Mutating an antibody against Cse2/CasB

The target is the type I-E CRISPR-associated protein Cse2/CasB.

Target sequence: MSGGTYLSFMRDADVRQVLLGWWGDLEINRADRATLRRCRSAGEVALHPAYHRLRRALRGSNSVNSEALAVVAGLLAHVRVDNPGLEFPAQMARPKGEGRGAAVSGLRFRRLLRIEQREDLLGPIIRVVALLGGKANVASLADSVYWWNENTRKRWALAYYENAPEEK

Starting antibody Fv: VH: QVQLVQSGAEVKKPGSSVKVSCKASGYNFTLFIINWVRQAPGQGLEWMGEINPSDGTTYYNEKFKAKATITADKSTSTAYMELSSLRSEDTAVYYCARRPIFHRKQMDYWGQGTTVTVSS VL: DIQMTQSPSSLSASVGDRVTITCRASQDISKGLNWYQQKPGKAPKLLIYYASILQSGVPSRFSGSGSGTDFTFTISSLQPEDIATYFCQQSYSQPWTFGGGTKVEIK

Computed backbone of the complex, before any changes:
């Protein structure tokens, strides 16, 4: 991995546009979306042409962590609608309606933060996306999962608790 | 600011060739596809082909496959189109335009056009 | 190749009028249809992609609709600066193909 290249879906508009374009094309390429949605691991995702089209598109100007990108691709196949108004952790915290608790409970959220290995996010995050009705900030989710580390978990905690109703 | 700046107008004799350049700036050249589109005088638009600058992969409209050769130089962020065996019907304005690699969005920035005139 | 039939070929309208242009594809292209504006002596400008999505910076008086084979482009209230030729273009299958264009003039 080159030390001179930094891939950021949140800070690099051109990189973000490639990701959003790839994700948006899954609406047209429904077989690709269906195949990716059936994948249970990054290894399964890495066998599919749709993932490799994204990887090759990004490698032109960036050093790409192929394993991280495979987890991202597998997760994004479950996002039906891009919802860019809030960062993904804030979306988990916001109530679905007046007087309701967080869309993703504090207990489920704390369990997510204990996950250290990026590949182990695949199942839990798919369930979170389902809880959000298939709506997520595509760029925020992708960036967080691609750079899943202690700093990302700390930023998620800050965003979640700033947006969640107070727990009793 | 995304820009595509094309080389200047050319007047050519039948049978000769011409190479039009398209210099990109303001974005990451290898993350977008360069298309070539022609417009004959008083006529509509025809897509000629495209190149992915990251790996040099090209796709041509079959109509222009024997006429046009599309290339790119990553180090100068410049795409080229060479037209061979020019005839009077090749007189047109030739545009380069970028598009995202994925189809949902299309040719969002265009060069200013290069007029090629082929006269006997 | 997918043929795009655009109509009308030209029209004249007054400032403030609603203008409608249609485009028909020779086969189902889902929502793979785009609209461009070209002013005399200038390059085309993307207005609408994926049938109905407005390009950034394009005024809201422009809109598009349709899916499959029949597509519509609308200017809700024609402005003097909208004098141009408008083209549809399919992006479902290469080669990309354009409609014949619609020249819009002010009366």
């Amino acid at each position: 991995m080159s030390g001179g290249t930094y891939l950021s879906f949140m800070r690099d508009a051109d990189v973000r546009q490639v990701l959003l374009g790839w994700w948006g094309d899954l609406e047209i390429n429904r077989a690709d979306r269906a195949t990716l949605r059936r994948c249970r691991s990054a290894g399964e995702v890495a066998l599919h042409p749709a993932y490799h089209r994204l990887r090759r598109a990004l490698r032109g100007s960036n050093s790409v962590n192929s394993e991280a990108l495979a987890v991202v691709a597998g997760l994004l196949a479950h996002v039906r609608v891009d919802n860019p108004g809030l960062e993904f952790p804030a979306q988990m915290a916001r109530p679905k309606g007046e007087g309701r608790g967080a869309a993703v409970s504090g207990l489920r959220f704390r369990r997510l933060l204990r996950i250290e290995q990026r590949e182990d996010l695949l199942g839990p995050i798919i369930r979170v996306v389902a809880l959000l009705g298939g709506k997520a900030n595509v760029a925020s989710l992708a960036d967080s999962v691609y750079w899943w580390n202690e700093n990302t978990r700390k930023r998620w905690a800050l965003a979640y608790y700033e947006n969640a109703p107070e727990e009793k | 600011q995304v820009q595509l700046v094309q080389s200047g107008a050319e007047v050519k004799k039948p049978g000769s060739s011409v190479k039009v350049s398209c210099k990109a700036s303001g974005y990451n050249f290898t993350l977008f596809i360069i298309n070539w589109v022609r417009q004959a005088p008083g006529q509509g638009l025809e897509w000629m082909g495209e190149i992915n600058p990251s790996d040099g992969t090209t796709y041509y409209n079959e109509k222009f496959k024997a006429k046009a050769t599309i290339t790119a130089d990553k180090s100068t962020s410049t795409a080229y189109m060479e037209l061979s065996s020019l005839r009077s019907e090749d007189t047109a304005v030739y545009y380069c335009a970028r598009r995202p690699i994925f189809h949902r969005k299309q040719m969002d920035y265009w060069g200013q056009g290069t007029t090629v005139t082929v006269s006997s | 190749d997918i043929q795009m039939t655009q109509s009308p070929s030209s029209l004249s309208a007054s400032v403030g009028d609603r203008v409608t242009i249609t485009c028909r594809a020779s086969q189902d292209i889902s929502k793979g249809l785009n609209w461009y504006q070209q002013k005399p002596g200038k390059a085309p400008k993307l207005l609408i992609y994926y049938a109905s999505i407005l390009q950034s910076g394009v005024p809201s008086r422009f809109s598009g609709s349709g899916s499959g084979t029949d597509f519509t482009f609308t200017i809700s209230s024609l402005q003097p600066e909208d004098i141009a030729t408008y083209f549809c273009q399919q992006s479902y299958s290469q080669p990309w193909t354009f409609g014949g264009g619609t020249k819009v003039e002010i009366k």

All structures and outcomes here come from computed predictions of the interface, not from measurements.

Trial 1 makes H:F102Y in CDR-H3 (H: and L: mark the heavy and light chains, each numbered sequentially). The phenylalanine lies against V18, G21, W22, R53 and A57 on the target's helices. The variant's predicted grip loosens sharply, and no reliable bound arrangement emerges. This largely nonpolar site probably has no room or partner for the added hydroxyl. The starting design remains the template, the best design so far, on which each trial builds.

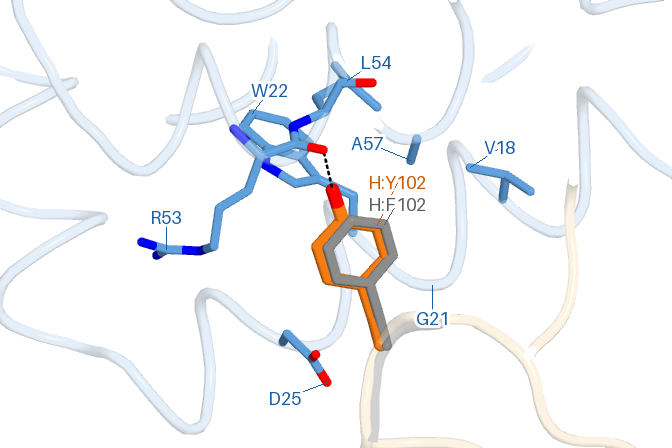
H:F102Y near target V18, G21, W22, R53 and A57, with the old side chain gray, the new one orange and target residues blue. Only one of the repeated predictions is pictured each time, with dashes for its possible hydrogen bonds; a bond that most other predictions lack is treated as absent in the text.

Trial 2 makes H:N28D in CDR-H1. The asparagine rests on target D14, forms a backbone hydrogen bond with it, and also hydrogen-bonds to target S61. With this mutation, the predicted verdict is impairment. Aspartate keeps only the backbone bond, while H:L31 trades target V18 for L58. Losing the S61 bond is a likely cost, and a negative charge beside D14 may add to it.

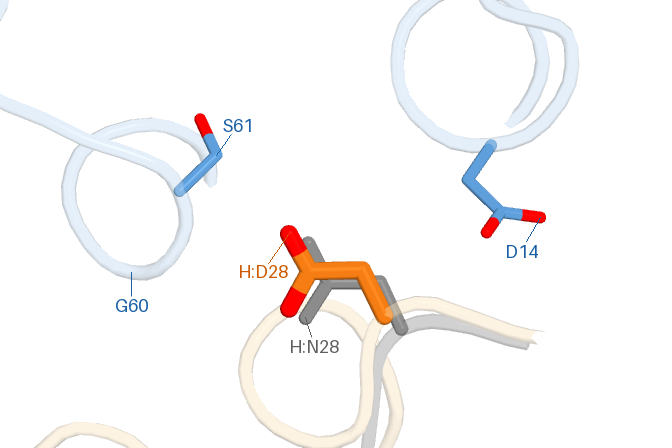
H:N28D with target D14, G60 and S61.

Trial 3 makes L:Y50L in CDR-L2, where the tyrosine leans on target I28. Adding it should make binding tighter, by prediction. The leucine has no lasting contact with the target, so the contacts do not explain the gain. L:Y50L joins the template.

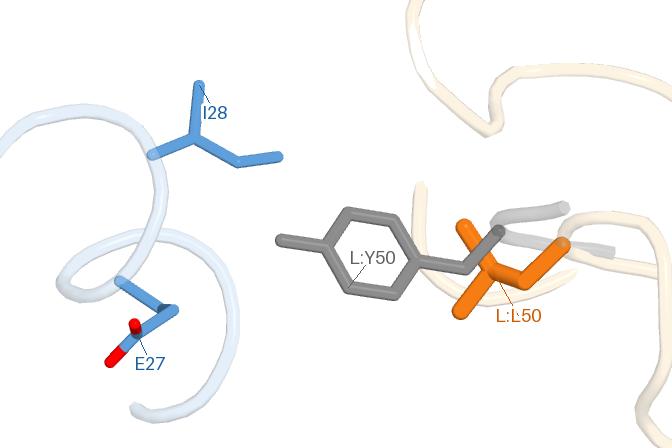
L:Y50L with target E27 and I28.

Trial 4 makes H:H103Y in CDR-H3, where the template's histidine only grazes target D25. The modelled variant seems to bind more strongly than the template. Tyrosine spreads across target G21, G24, D25 and I28 and makes a backbone hydrogen bond to D25, while H:T30 comes to rest on target S61. Glycines leave a helix face open, which probably suits a broad, flat ring. The mutation is carried forward.

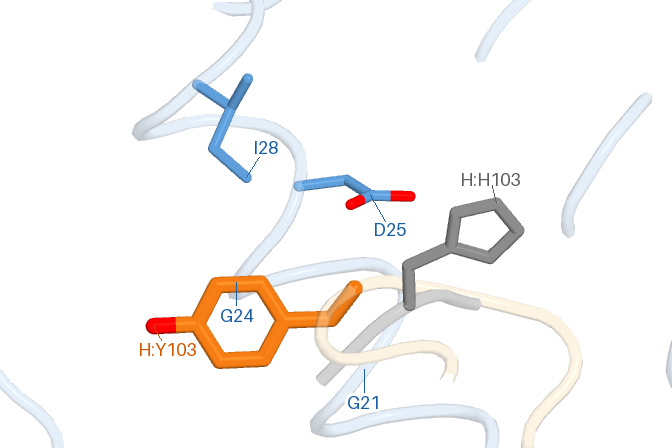
H:H103Y with target G21, G24, D25 and I28.

Trial 5 combines H:F32H in CDR-H1 with H:S54E and H:D55W in CDR-H2. H:F32 sits against target D14 and Q17, H:S54 brushes target R56 and G60, and H:D55 forms a salt bridge with R56. The predicted grip loosens. Histidine keeps both neighbors and hydrogen-bonds to Q17, and glutamate only skims R56, R59 and G60. Tryptophan lies on R56 and R59, bonding to the R56 backbone. The salt bridge is gone, as are the contacts of H:N28 and H:T30 with target S61. These losses may outweigh the gains, but no single mutation can be blamed.

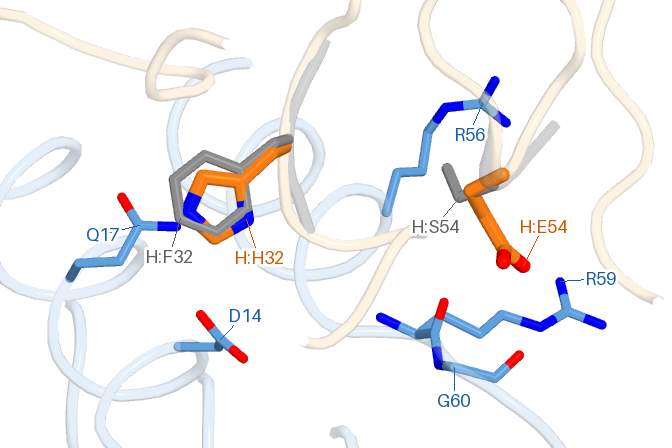
H:F32H and H:S54E with target D14, Q17, R56, R59 and G60.

Trial 6 makes H:Y27K in CDR-H1, replacing a tyrosine in only glancing contact with target D14. The computed verdict is severe impairment. Lysine reaches target T5 and forms a salt bridge with D12. H:N28 gains hydrogen bonds to D12 and D14 but loses its backbone bond to D14, and both it and H:T30 let go of target S61. The tyrosine may help shape the loop, which a new salt bridge would not make up for.

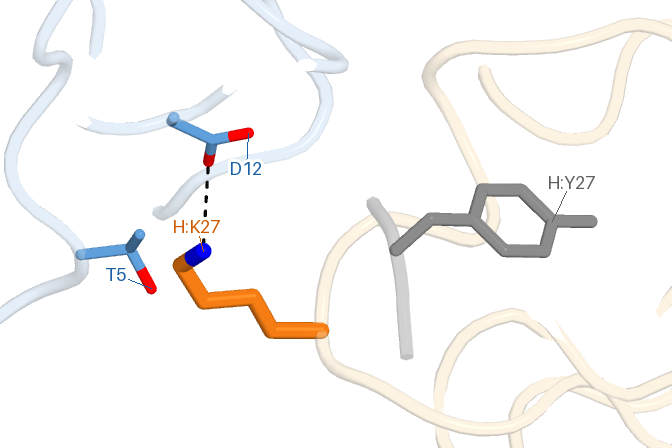
H:Y27K with target T5 and D12, the old binder laid onto the new pose.

Trial 7 makes H:Y103F, removing the hydroxyl from the ring that covers target G21, G24, D25 and I28. This should leave predicted binding about the same. Phenylalanine keeps all these contacts and the backbone bond to D25, suggesting that the ring does the work. The template retains tyrosine.

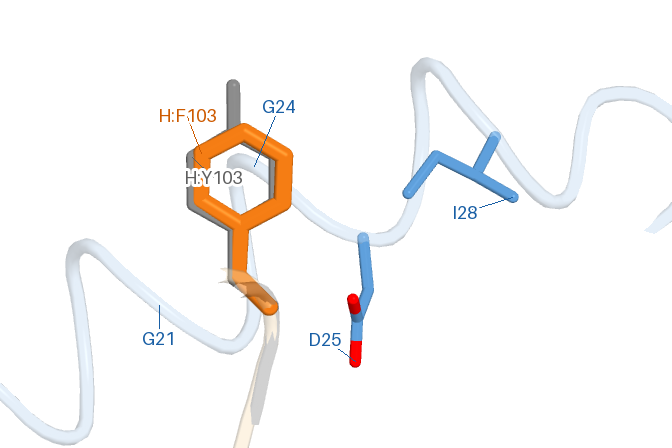
H:Y103F with target G21, G24, D25 and I28.

Trial 8 combines H:Y27L, H:F32E and H:S54T. H:Y27 grazes target D14, H:F32 rests on D14 and Q17, and H:S54 lightly meets target R56 and G60. The variant is predicted to bind far less strongly than the template, and it finds no dependable pose. Glutamate beside D14 could be repelled, and CDR-H1 loses two aromatic rings, but these effects cannot be separated.

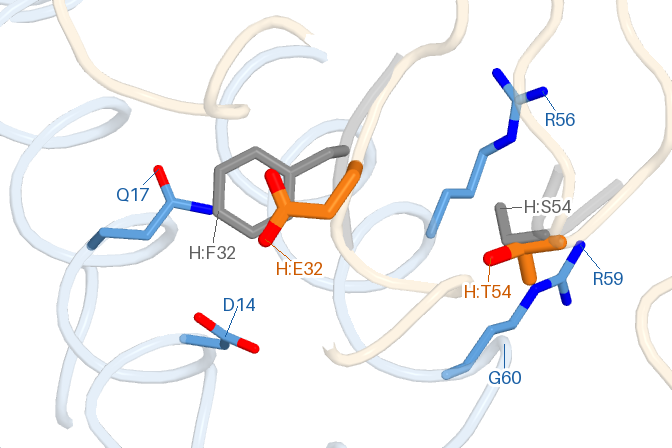
H:F32E and H:S54T with target D14, Q17, R56, R59 and G60, the variant laid onto the earlier design's pose.

Trial 9 makes H:F32M alone, again replacing the ring against target D14 and Q17. The modelled grip loosens greatly. Methionine holds no steady contact, and neighboring H:L31 loses a backbone hydrogen bond to Q17. Hydrophobicity alone appears insufficient here: a rigid ring probably both meets the helix and braces the loop.

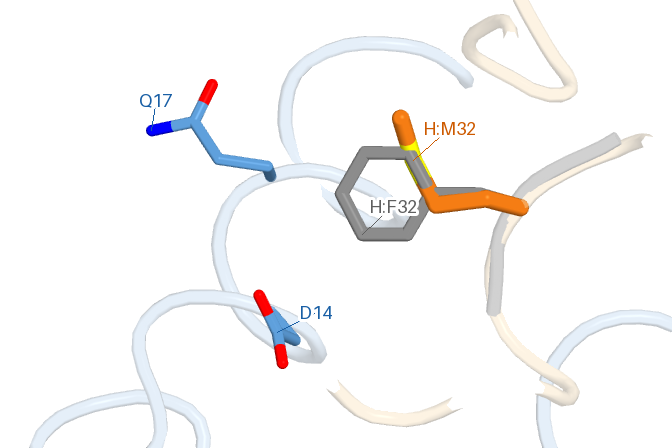
H:F32M with target D14 and Q17.

Trial 10 makes H:F102W, enlarging the ring that sits among target V18, G21, W22, R53 and A57. The predicted verdict is heavy impairment, with no convincing complex. Tyrosine and tryptophan both add bulk and a polar group, so the site seems closely fitted to phenylalanine.

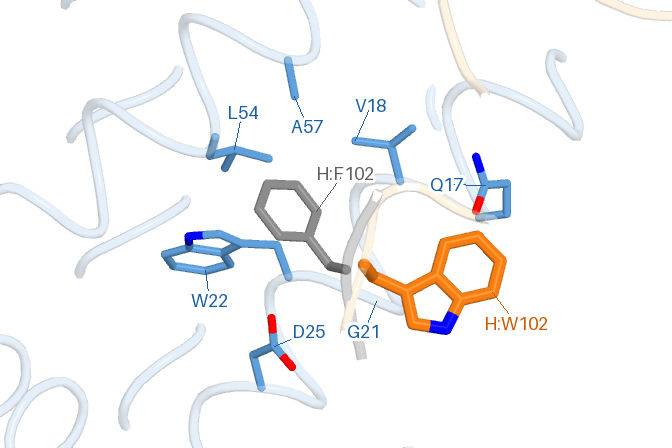
H:F102W with target Q17, V18, G21, W22, D25, L54 and A57, the variant laid onto the earlier design's pose.

Trial 11 makes H:L31T in CDR-H1. The leucine nestles against target D14, V15, V18 and L58, with a backbone hydrogen bond to Q17. The mutation is expected to make binding weaker. Threonine keeps D14, V18 and the bond but misses V15 and L58, and H:F32 slips off D14. New hydrogen bonds from H:T30 and H:S54 to the target backbone apparently cannot replace leucine's nonpolar reach.

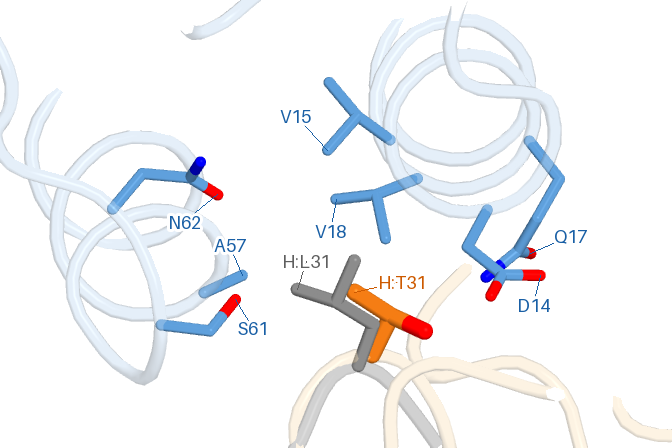
H:L31T with target D14, V15, Q17, V18, A57, S61 and N62.

Trial 12 makes L:Y92N in CDR-L3, where the tyrosine has no persistent target contact. In the prediction, the variant seems to bind about as strongly as the template. Asparagine makes no steady contact either, as fits a position outside the interface. The template is unchanged.

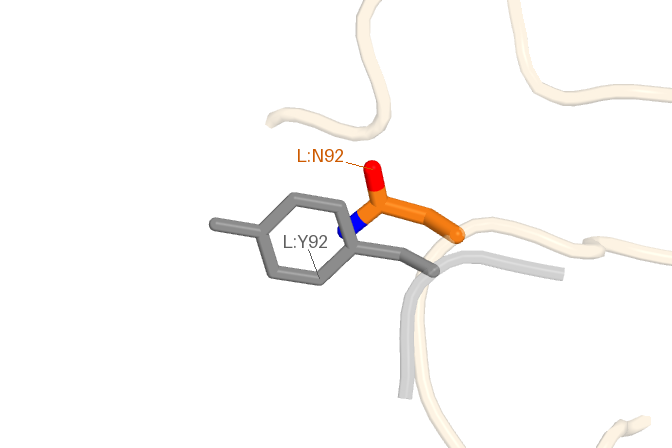
L:Y92N, with no target residue close enough to be drawn.

Trial 13 makes H:Y103T, replacing the ring over target G21, G24, D25 and I28. The computed grip loosens drastically. Threonine still touches G21 and adds hydrogen bonds with G21 and D25, but it no longer covers G24, D25 or I28. The H:T30 contact with target S61 and the H:L31 bond to Q17 also vanish. Broad coverage probably matters more here than polar bonds, which must compete with water.

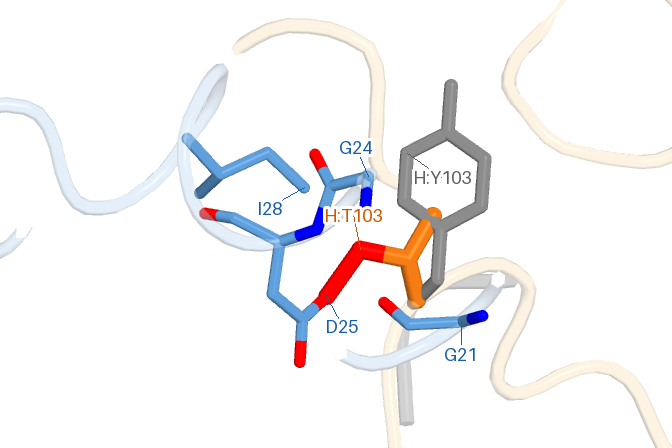
H:Y103T with target G21, G24, D25 and I28.

Trial 14 makes H:N28V, replacing the asparagine that links target D14 and S61. The predicted verdict is impairment. Valine preserves the D14 packing and backbone bond, but its side chain cannot hydrogen-bond to S61, and H:T30 also leaves that residue. Both aspartate and valine lose the S61 bond, which suggests that it contributes.

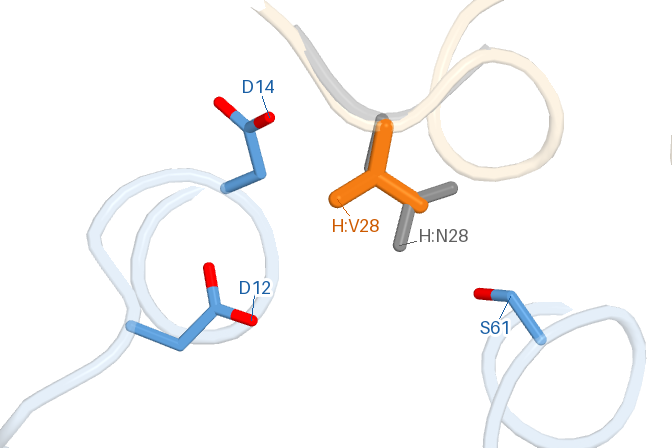
H:N28V with target D12, D14 and S61.

Trial 15 combines H:F32Y, H:Y103F and H:R104P. H:F32 lies on target D14 and Q17, H:Y103 covers target G21, G24, D25 and I28, and H:R104 in CDR-H3 has no steady contact in the template. Together they should make predicted binding tighter. H:Y32 keeps the ring contacts and adds a hydrogen bond to D14, H:F103 preserves its predecessor's contacts, and proline stays clear of the target. H:T30 no longer packs on target S61, nor H:I101 on target A57. Since H:Y103F alone made little difference, the new bond or a proline-stiffened loop may be responsible, but neither is isolated. All three mutations are kept.

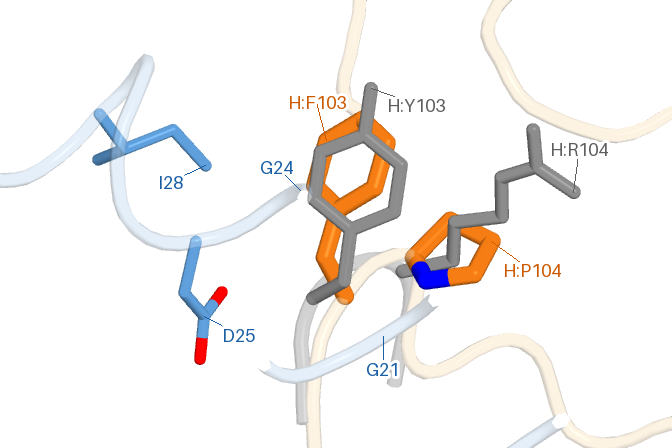
H:Y103F and H:R104P with target G21, G24, D25 and I28.

This variant is the best overall, with a confidently modelled interface and far better predicted binding than the start. Its net changes are H:F32Y, H:H103F, H:R104P and L:Y50L.

Final antibody Fv: VH: QVQLVQSGAEVKKPGSSVKVSCKASGYNFTLYIINWVRQAPGQGLEWMGEINPSDGTTYYNEKFKAKATITADKSTSTAYMELSSLRSEDTAVYYCARRPIFFPKQMDYWGQGTTVTVSS VL: DIQMTQSPSSLSASVGDRVTITCRASQDISKGLNWYQQKPGKAPKLLIYLASILQSGVPSRFSGSGSGTDFTFTISSLQPEDIATYFCQQSYSQPWTFGGGTKVEIK

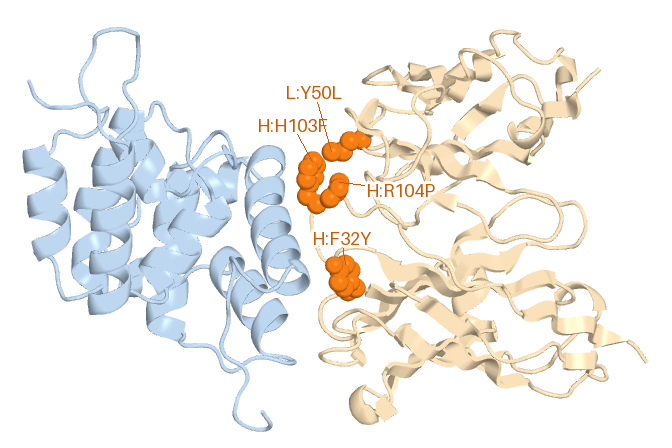
The final complex, with the target pale blue, the binder pale orange and side chains that differ from the start as orange spheres.

For this target, the predictions favor an interface carried by CDR-H1 and CDR-H3. They favor phenylalanine at H:102, among target V18, G21, W22, R53 and A57, and phenylalanine or tyrosine at H:103, across the helix face from G21 to I28. In CDR-H1, they favor asparagine at H:28 linking target D14 and S61, leucine at H:31 against target V15 and V18, and phenylalanine or tyrosine at H:32 against D14 and Q17. Tyrosine is best retained at H:27 despite its faint contact. Leucine is preferred to tyrosine at L:50, for reasons the contacts leave unclear.

The predictions argue against enlarging H:102, putting a flexible chain at H:32, giving up the S61 bond at H:28, or exchanging the broad packing at H:31 and H:103 for small polar side chains. An extra hydrogen bond or salt bridge does not appear to compensate for disturbing that fit.